# A nanobody against a DUF2188 domain protein

The target was a DUF2188 domain-containing protein from Rhizobiaceae, possibly represented here by a single domain.

Target sequence: MTWQIVLNDGSRHEVSGDIHFESVRGSKRICPSPIAASGDILVRAVEQHDIVLESPHGHHYKAAVEMVDGKWRVVGL

The site combined helical residues (G39, D40, V43, V46, E47, Q48), the loop residues H49 and D50, and a strand-and-loop patch including M67 to G70 and W72. The binder was a nanobody, numbered sequentially along its chain rather than by an antibody scheme.

Starting design: DVQLVESGGGSVQAGGSLRLSCAASGRTSSIYLMAWFRQAPGKEREFVVAIDWNGGYPSYADSVKGRFTISVDNAKDTVYLQMNSLKPEDTAVYYCAAVVRIPGSRRFKTYWGLGTQVTVSS

Predicted structure:
């Protein structure tokens, strides 16, 4: 089962990581979670800021990619 | 905005070393990340390394780990890429990139240098 980063051009790119969630006022959103993917995709995701993270089951989450201390992570928007 | 000028490319034999520089100017205080990419003829552009402009911890592509080292000189707004143990497959145009905060926005814009050629002969 794999997660995907979906970019503004509709392209889908495999990402691995242990994705964590929190409940905020009855909605789920992503806690900061470490990820790995192609570096080109990660830089494109940072530039775009607003990306979609798609679960292995097709659920969509608004997210952003950032790099902190040399580690890539997704955060919920 | 941000302008990037690469230098230090050239030709070397396999096993050799080169040091690339990328000097940034303009709105350099708004830089979030610096990165190197490379593109060989007939291939897609490939990520090499990224570094937090202020944080100092780099993220390397697996193909270059242990051979390439990035560093930042914030006093000169310059990043360096030390490339050791070069192989013919490292032959490419190397591009410096800066991911820069857009004022008043959560978005970024990437600025690219013109590239510097690295050629590694057998």
């Amino acid at each position: 089962m794999t997660w995907q980063i979906v970019l503004n051009d509709g392209s889908r790119h495999e990402v691995s990581g242990d994705i964590h969630f929190e409940s905020v006022r009855g909605s789920k959103r992503i806690c900061p979670s470490p990820i790995a993917a192609s570096g080109d995709i990660l830089v494109r995701a940072v530039e775009q800021h607003d990306i979609v993270l798609e679960s292995p089951h097709g659920h969509h989450y608004k997210a952003a990619v950032e790099m902190v201390d040399g580690k890539w992570r997704v955060v919920g928007l | 905005d941000v302008q990037l000028v690469e230098s230090g490319g050239g030709s070397v034999q396999a096993g050799g070393s080169l040091r690339l520089s990328c000097a940034a100017s303009g709105r350099t205080s708004s830089i979030y990340l610096m990165a190197w990419f490379r593109q060989a003829p007939g291939k897609e552009r490939e990520f090499v390394v990224a570094i937090d402009w202020n944080g100092g911890y780099p993220s390397y592509a697996d193909s270059v780990k242990g051979r390439f080292t990035i560093s930042v000189d914030n006093a000169k707004d310059t990043v360096y890429l030390q490339m050791n143990s070069l192989k013919p497959e490292d032959t490419a145009v190397y591009y410096c990139a800066a991911v820069v905060r857009i004022p008043g926005s959560r978005r970024f814009k990437t600025y690219w240098g013109l590239g510097t050629q690295v050629t590694v002969s057998s």

All structures and effects were computed, and none was measured by experiment. Each variant was made from the reference, the best design so far, and compared with it.

## CDR2 and the patch around target W72

The first variant, P to A at position 58, left predicted affinity about the same, so the starting design remained the reference. Proline had only grazed target G70, and alanine lay loosely beside G70 and M67. Binder Y57 lost its backbone hydrogen bond to G70, while binder A50 gained contact with M67.

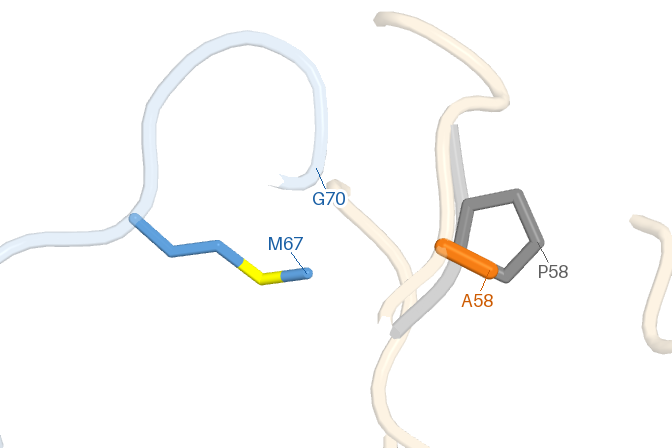
P to A at position 58 near target M67 and G70, with the old side chain gray, the new one orange and target residues blue. Each close-up shows one of several predicted models, with close polar atoms joined by dashes; the text goes by what most predictions agree on, which may be fewer bonds.

With A to K at position 50, computed binding went down sharply. Alanine had rested against target W72, whereas the lysine variant could not be placed reliably. A long, charged side chain probably fitted poorly beside this aromatic ring.

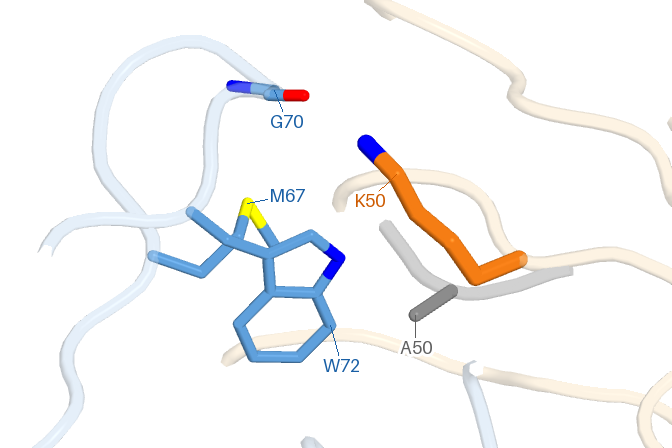
A to K at position 50, with target M67, G70 and W72.

Combining S to Y at position 59 with R to K at position 106, in CDR3, made the modelled interaction weaker. Serine had hydrogen-bonded to target W72. Tyrosine lay against target L42 and W72 but bonded to the backbone of A37 instead, and binder A50 lost its W72 contact. Lysine, like arginine, touched target H49. Neither edit could be blamed individually.

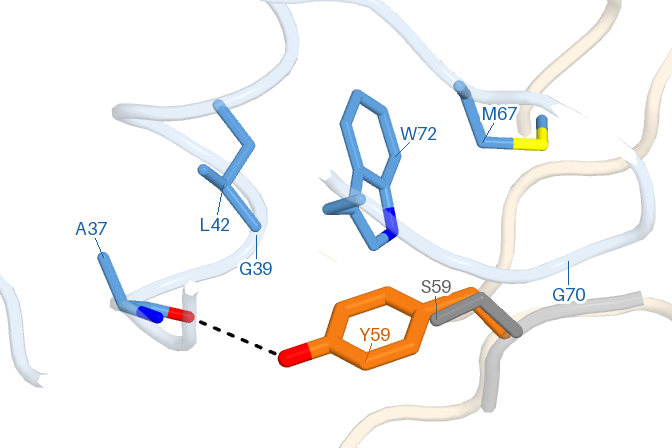
S to Y at position 59, with target A37, L42 and W72.

Predicted affinity was also lower for S to I at position 59. Isoleucine contacted target M67 and W72 but had no hydroxyl for serine's hydrogen bond, and binder Y57 lost its hold on target D69 and G70. A small polar residue seemed to suit this spot better than a branched hydrophobic one.

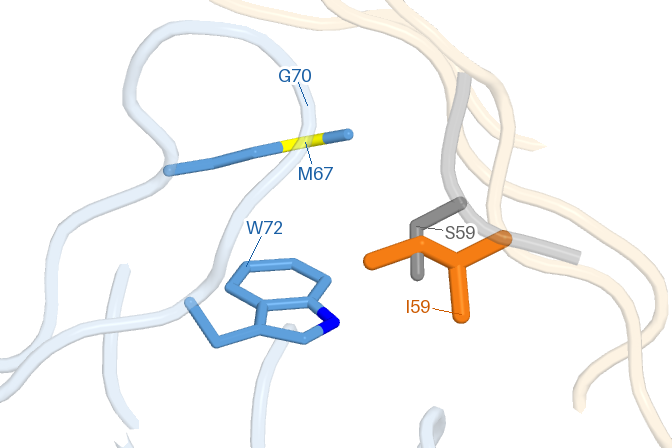
S to I at position 59, with target M67, G70 and W72.

The pair L to Y at position 33, in CDR1, and D to Y at position 52 had a strongly negative predicted effect. Leucine had leaned on target M67 and aspartate had skimmed it, but the variant gave no dependable model of the complex. Either ring, or both, may have crowded the methionine.

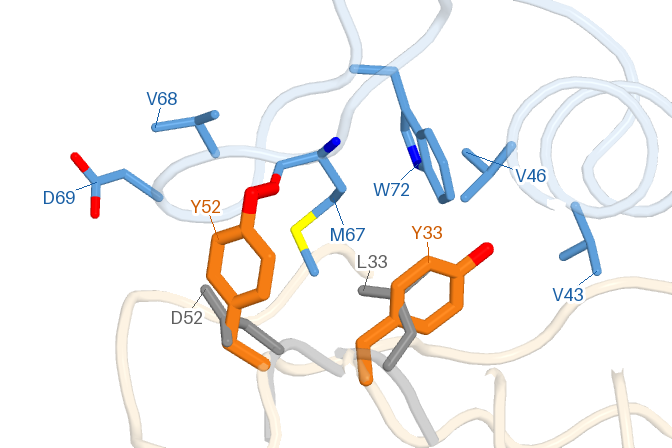
L to Y at position 33 and D to Y at position 52, with target V46, M67 and D69.

## CDR3 along target E47 to H49

Changing T to Y at position 110 made the modelled interaction far weaker. Threonine had hydrogen-bonded to target E47 through both backbone and side chain. With tyrosine the binding mode was uncertain, perhaps because a rigid ring could not reproduce that arrangement.

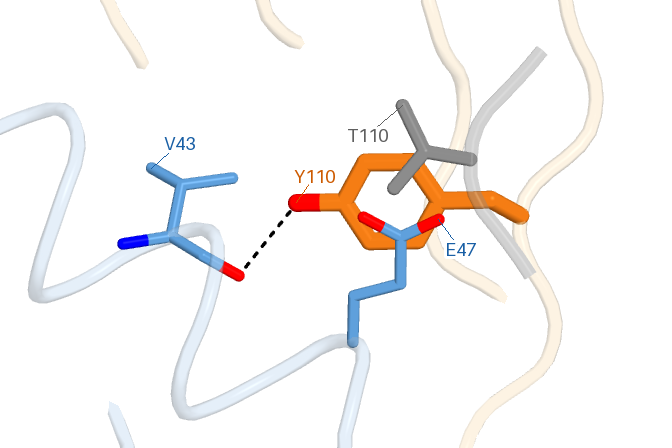
T to Y at position 110, with target V43 and E47.

Computed binding hardly moved with R to T at position 107. Arginine had brushed target E47, Q48 and H49, while threonine settled against Q48. The charge appeared dispensable, and the reference stayed.

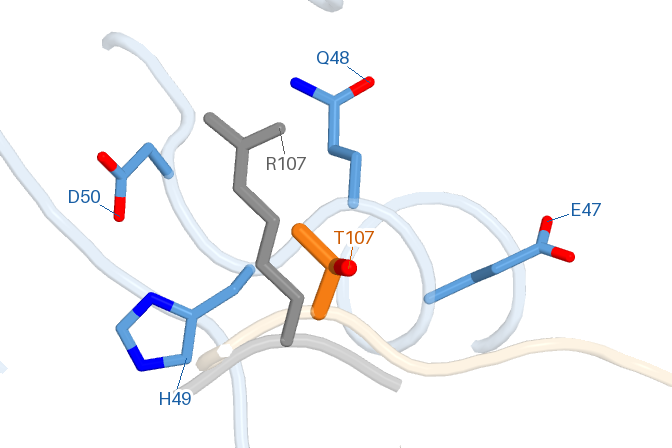
R to T at position 107, with target E47, Q48 and H49.

For R to Q at position 106, the predicted effect was negative. Both side chains lay against target H49, so the contacts did not explain the loss. Removing a positive charge near an acidic stretch of the target was a possible cause.

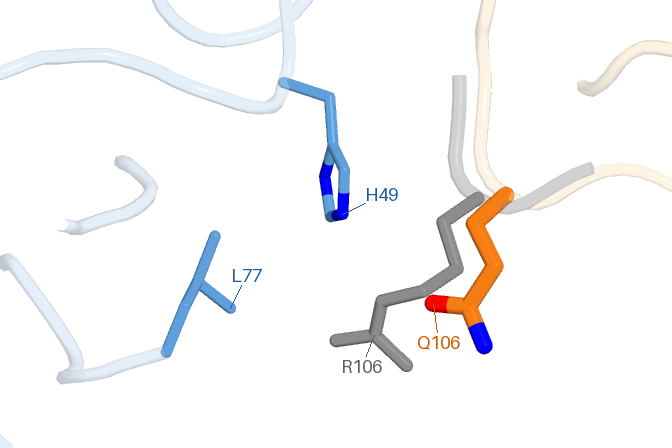
R to Q at position 106, with target H49 and L77.

With F to K at position 108, computed binding went up, and this variant became the reference. Lysine kept phenylalanine's contact with target V46 and its backbone hydrogen bond to E47, though it no longer lay against E47. Binder A50 gained contact with target M67, and binder R107 with Q48. Lysine's hydrocarbon stem probably served the valine while its charge complemented the acidic surroundings.

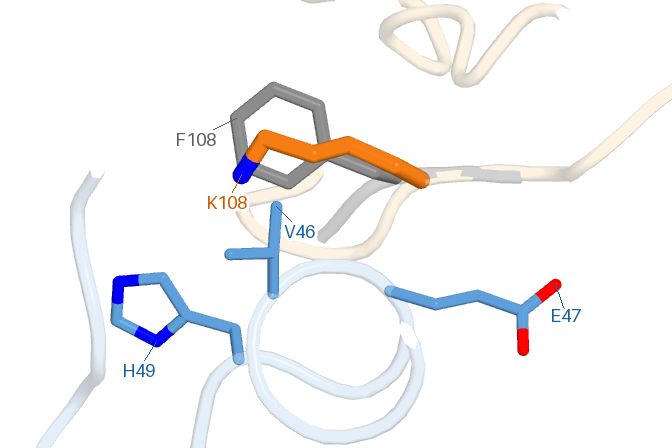
F to K at position 108, with target V46, E47 and H49.

The edit R to K at position 107 left the modelled interaction essentially unchanged and was not kept. In the new reference, arginine touched target Q48 and hydrogen-bonded to its backbone. Lysine made only glancing contacts from E47 to H49, suggesting that the bond contributed little.

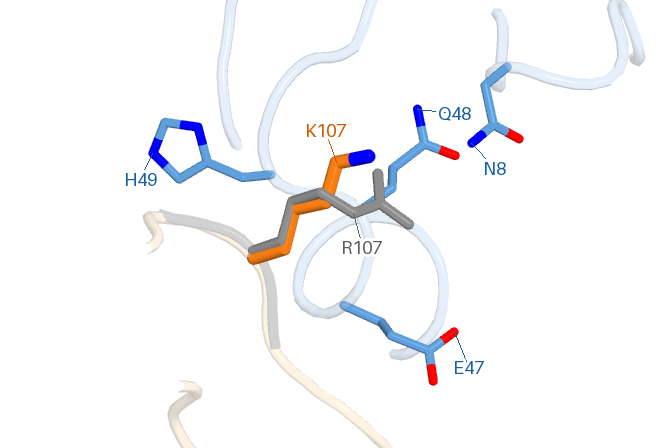
R to K at position 107, with target E47, Q48 and H49.

## CDR1 and CDR3 around the target helix

Predicted affinity was higher with Y to H at position 32, in CDR1, and the edit joined the reference. Tyrosine had pressed against target V46 and hydrogen-bonded to the backbone of M67, whereas histidine only skimmed V46. Binder S59 gained contact with target G70, but the contacts offered no clear explanation for the improvement.

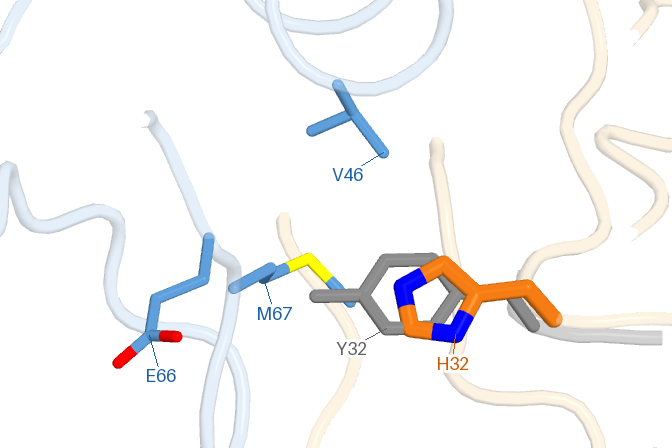
Y to H at position 32, with target V46, E66 and M67.

In CDR3, R to W at position 107 sent computed binding steeply down. Tryptophan retained arginine's contact with target Q48 and also reached N8. Since threonine and lysine had been tolerated, the bulky indole was a likelier cause than the lost charge.

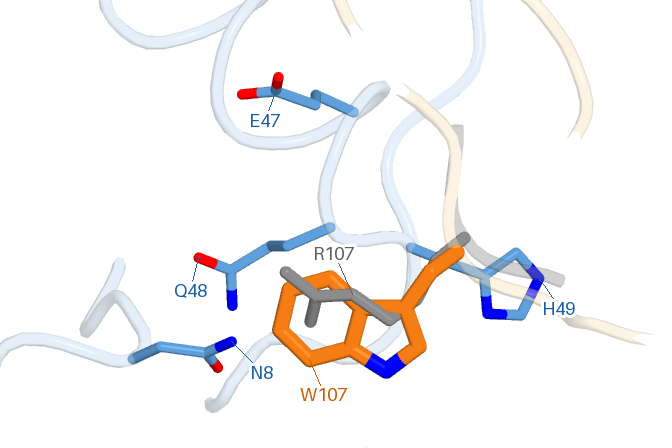
R to W at position 107, with target N8 and Q48.

The predicted effect of K to Y at position 109 was negligible, and lysine stayed. Both residues made only marginal contact with target E47, consistent with a side chain at the edge of the interface.

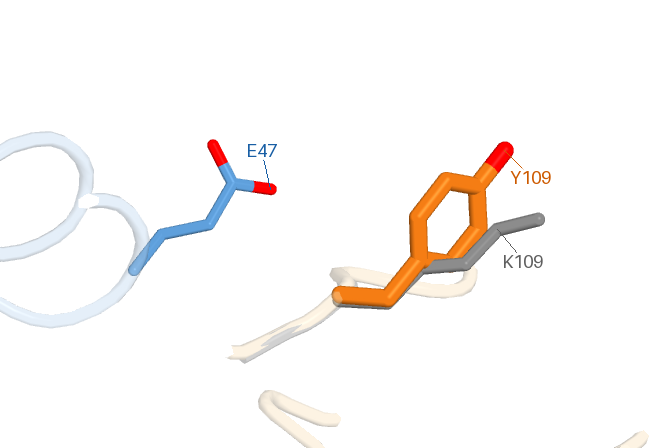
K to Y at position 109, with target E47.

## Both flanks of the site: target D69 and E47

Together, D to E at position 52 and T to R at position 110 made the modelled interaction stronger, and both entered the reference. Where aspartate had scarcely reached target M67, the longer glutamate lay against M67 and V68 and hydrogen-bonded to the backbone of D69, despite nearing that residue's like charge. Arginine replaced threonine's hydrogen bonds to target E47 with close contact and a salt bridge.

Binder Y57 also gained a backbone hydrogen bond to target D69, and binder V99 met E47, while binder F37 lost contact with target V43. Added reach and charge pairing plausibly helped, but neither edit was tested alone.

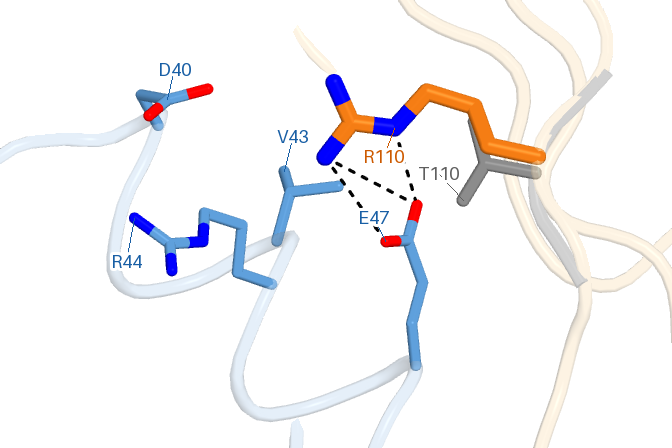
T to R at position 110, with target D40, R44 and E47.

The modelled interaction became much weaker with A to W at position 50. Alanine had touched target M67. Tryptophan spread across V43, M67 and W72, but binder Y57 lost its backbone hydrogen bonds to target D69 and G70. Taken with the lysine result, this suggested room for only a small side chain.

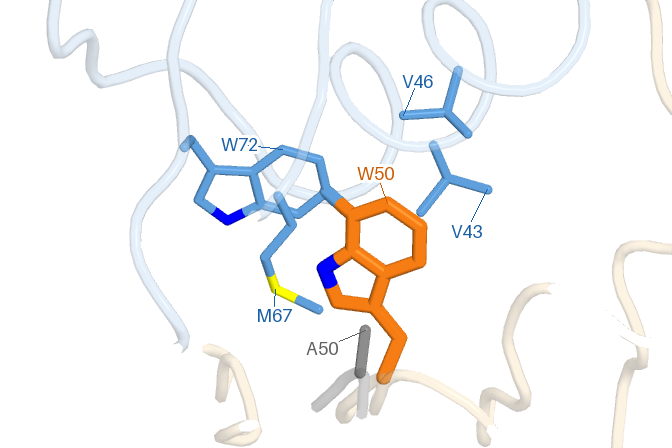
A to W at position 50, with target V43, M67 and W72.

For S to D at position 59, predicted affinity was far lower. Aspartate still hydrogen-bonded to target W72 but lacked serine's snug fit against G70 and W72, and binder Y57 lost its bond to target D69. Added contacts from binder L33 and F37 did not compensate. The hydrogen bond alone seemed insufficient, and a negative charge may have been costly here.

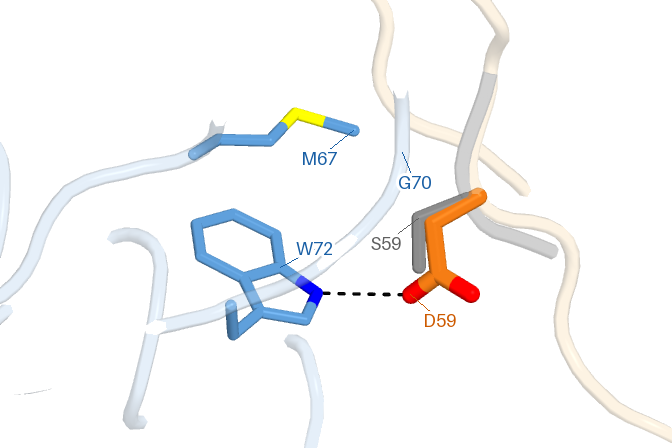
S to D at position 59, with target M67, G70 and W72.

On its own, R to K at position 106 left computed binding about level, and arginine was retained. Lysine kept the contact with target H49 but not the salt bridge that arginine now made with D50. Alongside the glutamine result, this suggested that positive charge mattered more than that particular pairing. It also pointed to tyrosine at 59 as the likelier liability in the earlier pair, although the reference had since changed.

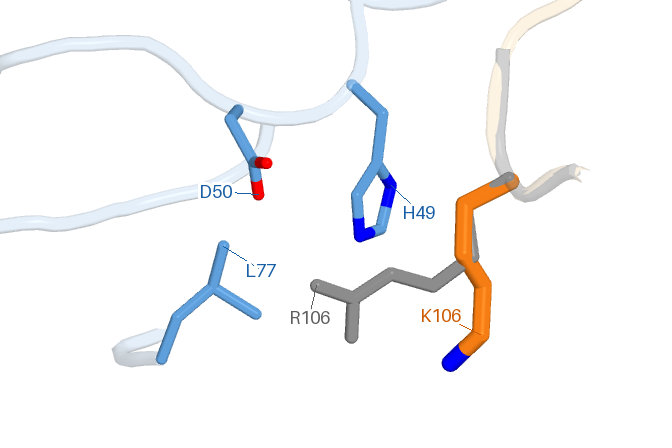
R to K at position 106, with target H49, D50 and L77.

## The interface as a whole

The best design carried H32, E52, K108 and R110. Its predicted affinity was far higher than that of the starting design, and its interface was modelled with confidence.

Final design: DVQLVESGGGSVQAGGSLRLSCAASGRTSSIHLMAWFRQAPGKEREFVVAIEWNGGYPSYADSVKGRFTISVDNAKDTVYLQMNSLKPEDTAVYYCAAVVRIPGSRRKKRYWGLGTQVTVSS

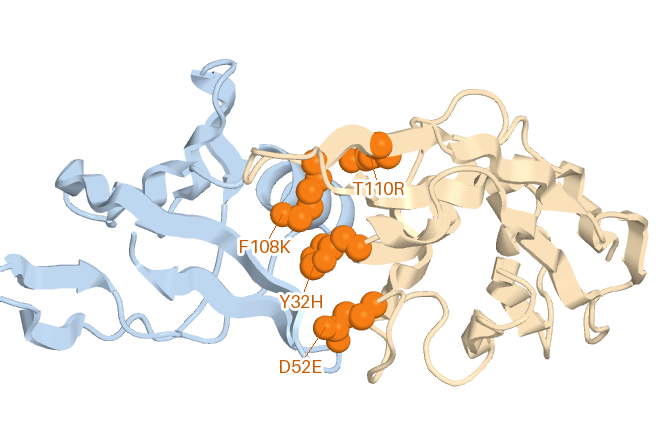
The final complex, with the target pale blue, the binder pale orange and the side chains that differ from the start as orange spheres.

The predictions favored a positively charged CDR3 along target V46 to D50: arginine or lysine at 106, lysine at 108 with its backbone bonded to E47, and arginine at 110 pairing with E47. That arginine was supported only jointly with glutamate at 52, which reached target M67 to D69. Histidine was preferred to tyrosine at binder position 32.

Against target M67, G70 and W72, the models favored a small alanine at 50 and a small, neutral hydrogen-bonding serine at 59, with binder Y57 holding D69 and G70 through its backbone. Framework F37 and F47, never varied, covered target G39, D40 and V43.

Binder positions 58 and 109 tolerated the edits tried, and 107 accepted threonine or lysine. The predictions argued against large residues at 50, isoleucine or aspartate at 59, glutamine at 106, tryptophan at 107, tyrosine at 110, and paired tyrosines at 33 and 52.